# Side-chain replacements in an antibody Fv against a putative DNA-binding protein

The site on this putative DNA-binding protein from Hyphomicrobiales poses a problem of mixed chemistry. Basic, acidic and aliphatic side chains lie close together on a largely helical surface, so a binder must cover nonpolar atoms while accommodating charges of both signs.

Target sequence: MQTINWNKAAIRKVSVRLDGHATSFSLEQPFLDILKTMAQNRKIAFARLVAQIDESRPAHINLSSALRLAVLESLTKHIASPAVNH

Starting Fv: VH: QVQLVQSGAEVKKPGASVKVSCKASGYTFNGPAMHWVRQAPGQGLEWMGHIAPNRNYIKYAPRLQDRVTMTRDTSTSTVYMELSSLRSEDTAVYYCARPNDGFEEDDGPFAYWGQGTTVTVSS VL: DVVMTQSPLSLPVTLGQPASISCKSSQSLQDEDGYNDLNWFQQRPGQSPRRLIYNASYRSSGVPDRFSGSGSGTDFTLKISRVEAEDVGVYYCMQDLETPYTFGQGTRLEIK

In silico complex, binder last:
Amino acid sequence: MQTINWNKAAIRKVSVRLDGHATSFSLEQPFLDILKTMAQNRKIAFARLVAQIDESRPAHINLSSALRLAVLESLTKHIASPAVNH
Amino acid sequence: QVQLVQSGAEVKKPGASVKVSCKASGYTFNGPAMHWVRQAPGQGLEWMGHIAPNRNYIKYAPRLQDRVTMTRDTSTSTVYMELSSLRSEDTAVYYCARPNDGFEEDDGPFAYWGQGTTVTVSS
Amino acid sequence: DVVMTQSPLSLPVTLGQPASISCKSSQSLQDEDGYNDLNWFQQRPGQSPRRLIYNASYRSSGVPDRFSGSGSGTDFTLKISRVEAEDVGVYYCMQDLETPYTFGQGTRLEIK
């Protein structure tokens, strides 16, 4: 029924700049789209959202993984929030 | 719900150091940086710096960077601010503050403030 | 460093009347995405600061709707539509566009 759209799986290299510090990472477009929506919902710049996630991550979690986990957390919260009889 | 509880008041002599603690609770998987802001008596607010779980994100205000050290103890959810070579002009209330750590409903910077720690430096 | 300049520094107001506080920055606070990185805080006597407004115009949770923020770029305004006794205190603007984050000098609001 629901299938993965492999045409959207392209990895994008992204650079953001905050406070004179440049940070780069690579992510699939669907993750980038959700991260940009998350920044809009929080009313902060995309660069600021990325920096917040980067600054909070443990040393053993690279930035791309931290960004994917942040997306997963956001989506998992949405799945758990419907008035569903658990 | 985030709560920030700071250590008690301190009286110090010039040239000494002070270490103030800030214990946080209610944080989630993606906790943000902790900031320190001070306020001298009858004066405005001065940002001192911040520390994040990622050690690459420790930043101090240039005016203080040679005297301030911030550390973090993740096991107790506590951040420390140490100011060395104290002077009378360091007499102030020291606050910890941080943003909301929710990715979907963040209210911007400094949503939560500690109760403040009075540090008095007198000769 | 970005310099933040508030006016007036002292603001006596009659209960029930409006109040307006200006904040000007030495450079634009508008980021790449168009948000203005300007925030307003209230400090009641003997208390920690409390955030009222973030991103120039968005009210923090639990802040009464008589508080509003406006402006963009370098010129920003905090308004209180009807001042109440509990509004006594010092109001600060702050920029978080770039470190070091900087505050205005404060505006002391008093009931006359």
């Amino acid at each position: 029924m629901q299938t993965i759209n492999w045409n959207k799986a392209a990895i994008r290299k992204v650079s953001v700049r905050l406070d004179g510090h440049a940070t780069s990472f690579s992510l699939e477009q669907p993750f980038l789209d959700i991260l940009k929506t998350m920044a809009q919902n929080r009313k902060i710049a995309f660069a600021r959202l990325v920096a917040q996630i980067d600054e909070s991550r443990p040393a053993h979690i690279n930035l791309s993984s931290a960004l994917r986990l942040a997306v997963l957390e956001s989506l998992t919260k949405h799945i758990a929030s419907p008035a569903v009889n658990h | 719900q985030v709560q920030l509880v700071q250590s008690g008041a301190e009286v110090k002599k010039p040239g000494a150091s002070v270490k103030v603690s800030c214990k946080a609770s209610g944080y989630t998987f993606n906790g943000p940086a902790m900031h320190w802001v001070r306020q001298a008596p009858g004066q405005g607010l001065e940002w001192m710096g911040h520390i994040a779980p990622n050690r690459n994100y420790i930043k101090y205000a240039p005016r203080l960077q040679d005297r301030v050290t911030m550390t973090r103890d993740t096991s107790t959810s506590t951040v420390y601010m140490e100011l060395s070579s104290l002077r009378s002009e360091d007499t102030a209330v020291y606050y910890c503050a941080r943003p909301n750590d929710g990715f979907e409903e963040d209210d911007g910077p400094f949503a939560y403030w500690g109760q403040g720690t009075t540090v008095t430096v007198s000769s | 460093d970005v310099v933040m300049t508030q006016s007036p520094l002292s603001l006596p107001v009659t209960l029930g009347q409006p109040a307006s506080i200006s904040c000007k920055s030495s450079q634009s606070l508008q980021d790449e995405d168009g948000y203005n990185d300007l925030n307003w805080f209230q400090q009641r006597p003997g208390q920690s600061p409390r955030r009222l407004i973030y991103n120039a115009s968005y009210r923090s949770s639990g802040v009464p709707d008589r508080f509003s923020g406006s402006g963009s770029g370098t010129d920003f305004t905090l308004k209180i539509s009807r001042v109440e006794a509990e509004d006594v205190g010092v109001y600060y603007c702050m920029q978080d566009l770039e470190t070091p984050y900087t505050f205005g000098q404060g505006t002391r609001l008093e009931i006359k």

Binder residues carry the prefix H: (heavy chain) or L: (light chain), and target residues carry none. Numbering is sequential along each chain and follows no antibody scheme. All structures and binding outcomes here are computed predictions, not measurements. Each design is made from, and compared with, the best so far, called the incumbent.

## L:Y35L

L:Y35L puts leucine in place of L:Tyr35 in CDR-L1, which rests against Lys43, Ile44 and Ala45 of a target loop. The replacement is predicted to leave the Fv binding less tightly. No reliable pose is obtained, but leucine plausibly covers this loop less well than a flat aromatic ring does.

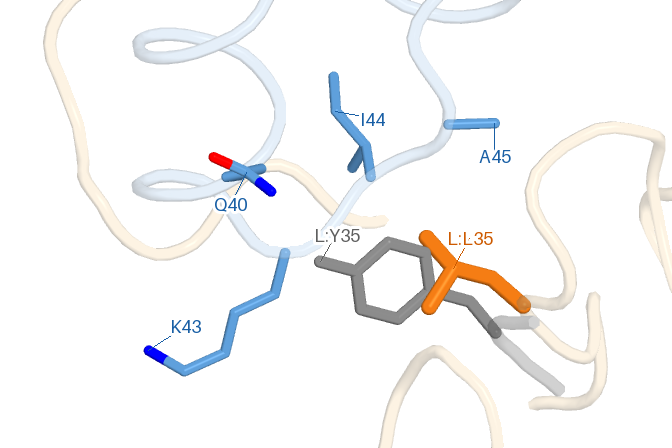
L:Y35L with the old side chain in gray, the new one in orange, and target Gln40, Lys43, Ile44 and Ala45 in blue. Only one of the repeated predictions is pictured each time, with dashes for its possible hydrogen bonds; the description keeps to bonds found in a majority of the models.

## L:Y58Q

L:Y58Q exchanges L:Tyr58 in CDR-L2, which lies against Lys43, for glutamine. Predicted affinity decreases relative to the incumbent, still the starting Fv. The variant cannot be placed with confidence, so the loss of ring packing along the lysine side chain is only a possible cause.

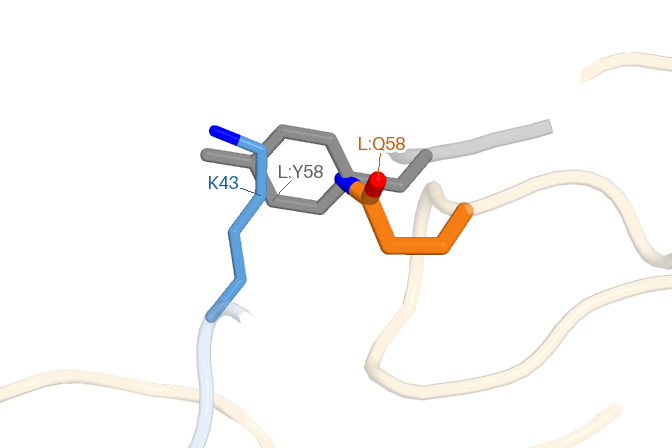
L:Y58Q beside target Lys43.

## L:D33K

L:D33K reverses the charge of L:Asp33 in CDR-L1, which contacts Ala45 and hydrogen-bonds to the backbone of Phe46. If this replacement is made, the Fv is predicted to bind worse. The new geometry is uncertain. Lysine cannot accept a hydrogen bond from a backbone amide, and its charge may be unwelcome near Arg48.

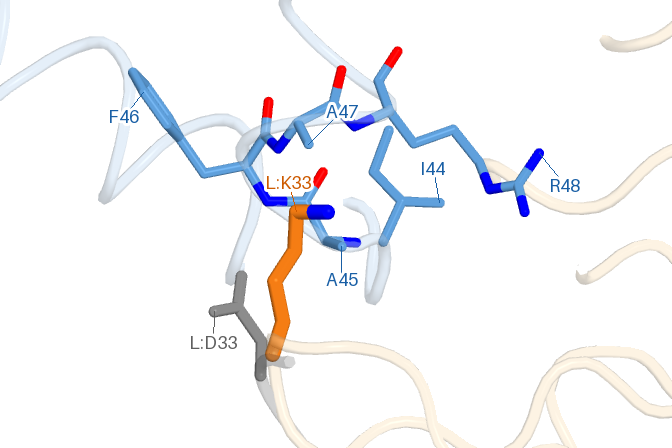
L:D33K laid onto the earlier design's pose, with target residues Ile44 to Arg48.

## H:D107P

H:D107P introduces proline at H:Asp107 in CDR-H3, which has no persistent target contact. The variant's affinity is estimated to be higher than the incumbent's, and the replacement is carried forward.

The proline sits against Arg42. Elsewhere, Asp19 gains a salt bridge with H:Lys59 and a hydrogen bond with L:Thr99. Proline may help by adding contact surface and stiffening the loop, although these effects cannot be separated from removal of the charge.

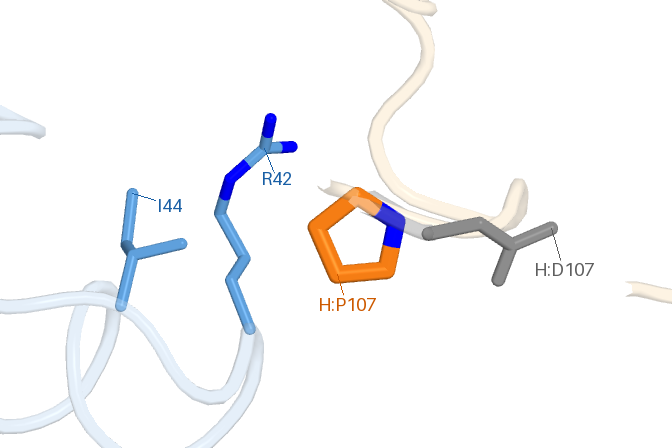
H:D107P with target Arg42 and Ile44.

## L:Y58D

L:Y58D replaces the L:Tyr58 ring that lies against Lys43 with aspartate. The Fv is expected to bind about as tightly, and the incumbent stays. The aspartate only grazes Lys43, and the two recently gained Asp19 interactions disappear. Attraction to the lysine may offset the lost packing, a compensation that neutral glutamine cannot offer.

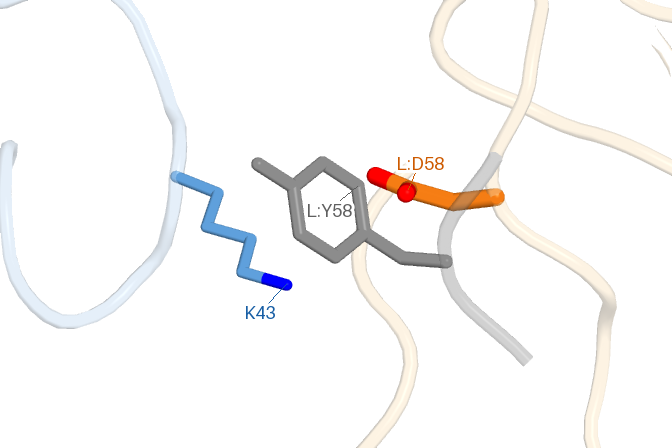
L:Y58D beside target Lys43.

## H:N56H

H:N56H places histidine at H:Asn56 in CDR-H2, which makes marginal contact with His21. Under this replacement, computed affinity moves downward. The new histidine finds no lasting partner, and the hydrogen bond between L:Thr99 and Asp19 is lost. These small contact changes do not clearly explain the result.

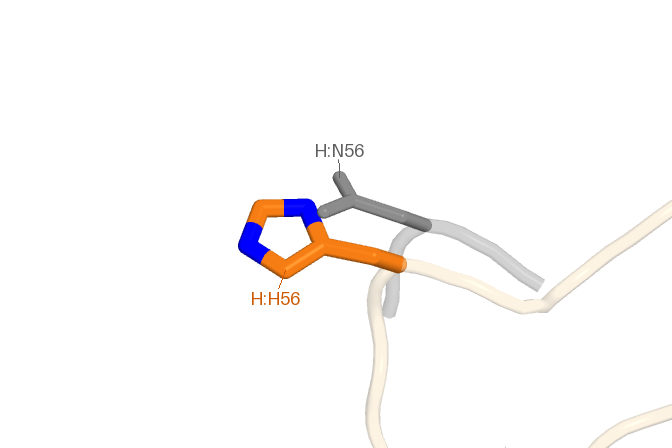
H:N56H, with no target residue close enough to be drawn.

## H:F103Q

H:F103Q substitutes glutamine for H:Phe103 in CDR-H3, which contacts Met38 in the incumbent. The replacement is predicted to leave binding about as tight, and it is not kept.

The glutamine brushes Arg42, while the H:Gly102 backbone loses its hydrogen bond to that residue. H:Asp101 gains packing and a hydrogen bond with Gln52 but approaches the like charge of Glu55. The loop appears to rearrange, with gains and losses roughly cancelling.

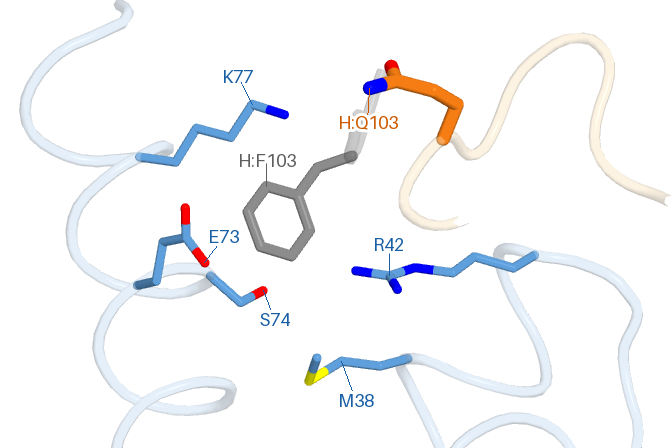
H:F103Q with target Met38, Arg42, Glu73, Ser74 and Lys77.

## H:F103Y

H:F103Y adds a hydroxyl to the same ring that contacts Met38. Predicted affinity roughly matches that of the incumbent, which keeps its phenylalanine. The tyrosine lies against Arg42 instead. Together with the glutamine result, this suggests that the position has no closely fitted seat in this version of the loop.

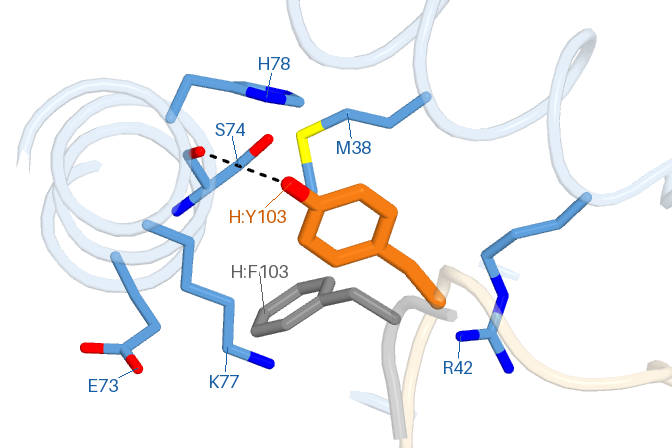
H:F103Y with target Met38, Arg42, Glu73, Ser74, Lys77 and His78.

## L:N55E

L:N55E brings glutamate to L:Asn55 in CDR-L2, which hydrogen-bonds to the backbone of Lys43. If it is made, the Fv is expected to bind worse.

The glutamate only skims Lys43 and Ile44. H:Glu104 gains contact with Lys77, but Asp19 loses its salt bridge with H:Lys59 and its hydrogen bond with L:Thr99. Asparagine probably donates a hydrogen bond to the Lys43 carbonyl, which a carboxylate cannot do.

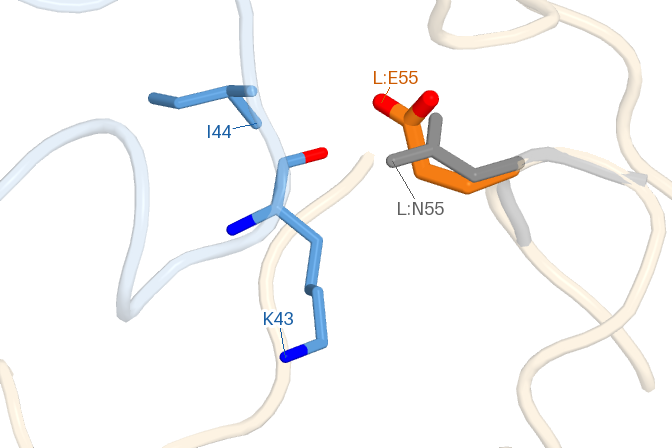
L:N55E with target Lys43 and Ile44.

## H:P53L

H:P53L changes H:Pro53 in CDR-H2, which rests on Ser56, to leucine. The variant's affinity is estimated to be close to the incumbent's, so proline stays. The leucine spans Ser56, Arg57 and Pro58, and its backbone hydrogen-bonds to that of Glu55. The wider contact may merely repay the loss of proline's rigidity.

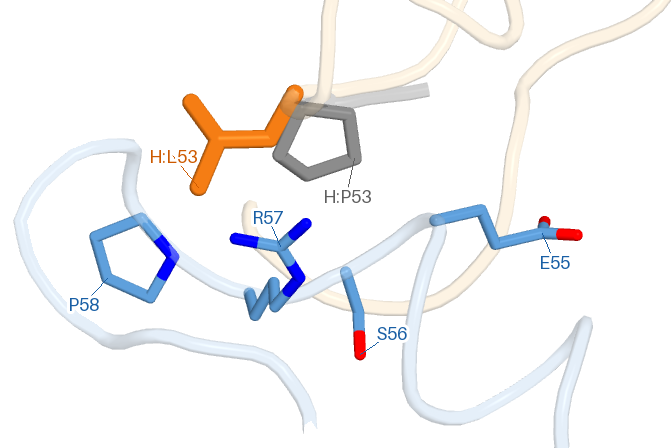
H:P53L with target Glu55, Ser56, Arg57 and Pro58.

## L:D37N

L:D37N neutralizes L:Asp37 in CDR-L1, which forms a salt bridge with Arg48. With this replacement, the Fv is expected to bind more tightly, and the design becomes the incumbent.

The asparagine still engages Arg48, now through a hydrogen bond. L:Asp96 also pairs with this arginine in the starting Fv, so a second carboxylate may cost more to strip of water than it returns in attraction.

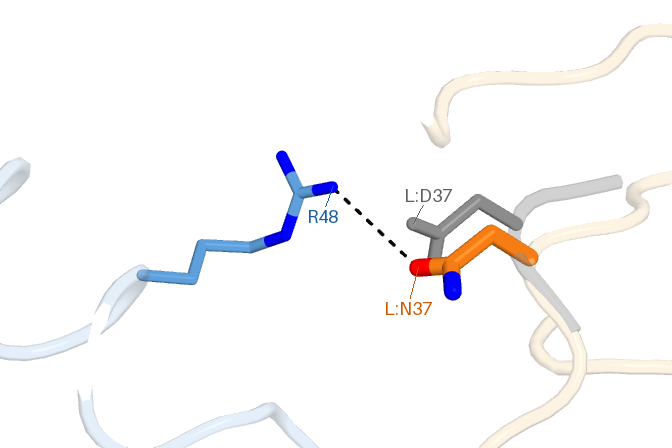
L:D37N beside target Arg48.

## H:Y57N

H:Y57N shortens H:Tyr57 in CDR-H2, which contacts His21, Asp54 and Glu55 and hydrogen-bonds to Asp54. Under this replacement, modelled affinity falls sharply. The asparagine scarcely reaches Glu55, and the H:Gly31 backbone loses a hydrogen bond to Ser56. A small amide apparently has neither the surface nor the reach to stand in for tyrosine.

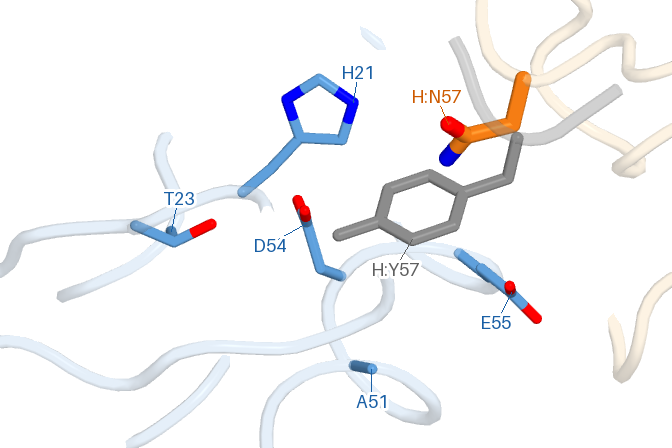
H:Y57N with target His21, Thr23, Ala51, Asp54 and Glu55.

## L:Y35E

L:Y35E puts glutamate where L:Tyr35 covers Lys43, Ile44 and Ala45. The replacement is predicted to leave the Fv binding far less tightly. As with leucine, no dependable pose emerges. Both results suggest that this loop favors a broad ring, for which a charge complementary to Lys43 is no substitute.

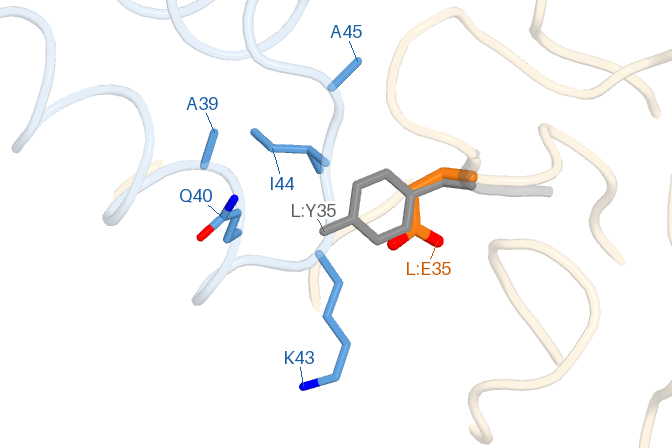
L:Y35E with target Ala39, Gln40, Lys43, Ile44 and Ala45.

## H:G102I

H:G102I adds a branched side chain at H:Gly102 in CDR-H3, which has no stable target contact in the current incumbent. Predicted affinity increases, and the replacement is carried forward.

The isoleucine settles against Leu49, Gln52 and Ile53. Its backbone hydrogen-bonds to Arg42, as those of H:Asp101 and H:Glu104 now do. H:Phe103 gains contact with Ser74, while the bond between H:Gly31 and Ser56 is lost. Covering the nonpolar patch probably also holds the loop in place around Arg42.

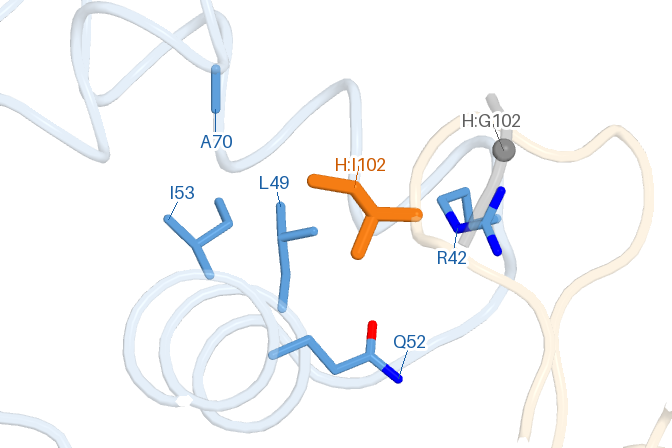
H:G102I, with the old binder laid onto the new pose, among target Arg42, Leu49, Gln52, Ile53 and Ala70.

## H:F103I

H:F103I puts isoleucine at H:Phe103, which now lies against Ala70, Glu73 and Ser74 and makes a backbone hydrogen bond to Lys77. If this replacement is made, the Fv is predicted to bind worse.

At this position only the Lys77 bond survives. H:Ile102 also loses contact with Leu49, and the H:Asp106 backbone loses its bond to Arg42. The earlier tolerance of glutamine and tyrosine comes with glycine next door. Beside H:Ile102, the ring seems to have a defined seat that a β-branched side chain fills poorly.

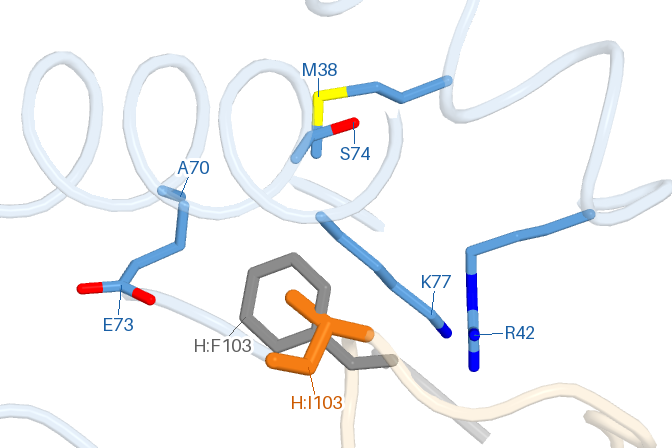
H:F103I with target Met38, Arg42, Ala70, Glu73, Ser74 and Lys77.

## H:D107P, L:D37N and H:G102I together

The best design carries these three replacements. It is predicted to bind far better than the starting Fv, and its interface is modelled with confidence.

Final Fv: VH: QVQLVQSGAEVKKPGASVKVSCKASGYTFNGPAMHWVRQAPGQGLEWMGHIAPNRNYIKYAPRLQDRVTMTRDTSTSTVYMELSSLRSEDTAVYYCARPNDIFEEDPGPFAYWGQGTTVTVSS VL: DVVMTQSPLSLPVTLGQPASISCKSSQSLQDEDGYNNLNWFQQRPGQSPRRLIYNASYRSSGVPDRFSGSGSGTDFTLKISRVEAEDVGVYYCMQDLETPYTFGQGTRLEIK

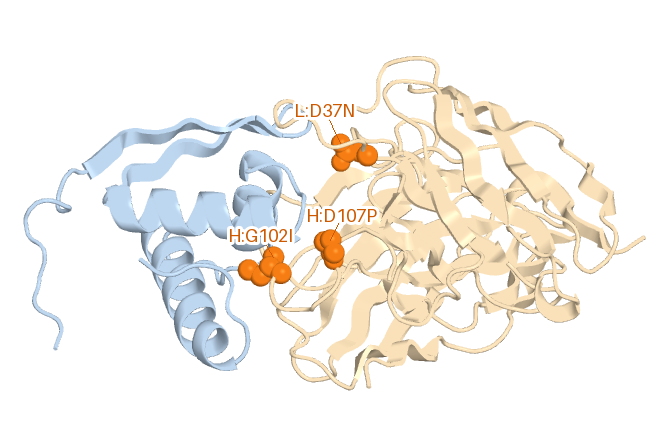
The whole final complex, with the target in pale blue, the binder in pale orange, and the side chains from H:D107P, L:D37N and H:G102I as orange spheres.

## What the target wants from a binder

The predictions favor two tyrosine anchors: L:Tyr35 across Lys43 to Ala45, and H:Tyr57 against His21, Asp54 and Glu55. In CDR-H3 they favor aliphatic H:Ile102 on Leu49 and Ile53, aromatic H:Phe103 beside it, and H:Pro107 against Arg42, which the loop backbone surrounds with hydrogen bonds. Short polar side chains suit the target backbone, with L:Asp33 at Phe46 and L:Asn55 at Lys43, and neutral L:Asn37 is preferred over aspartate at Arg48.

There is some latitude at H:Pro53, which tolerates leucine, and at L:Tyr58, which tolerates aspartate but not glutamine. The predictions disfavor removing either anchor ring, lysine in place of L:Asp33, glutamate in place of L:Asn55, histidine in place of H:Asn56, and isoleucine in place of H:Phe103. Neither an opposite charge nor a wider contact is enough by itself to raise predicted affinity at this site.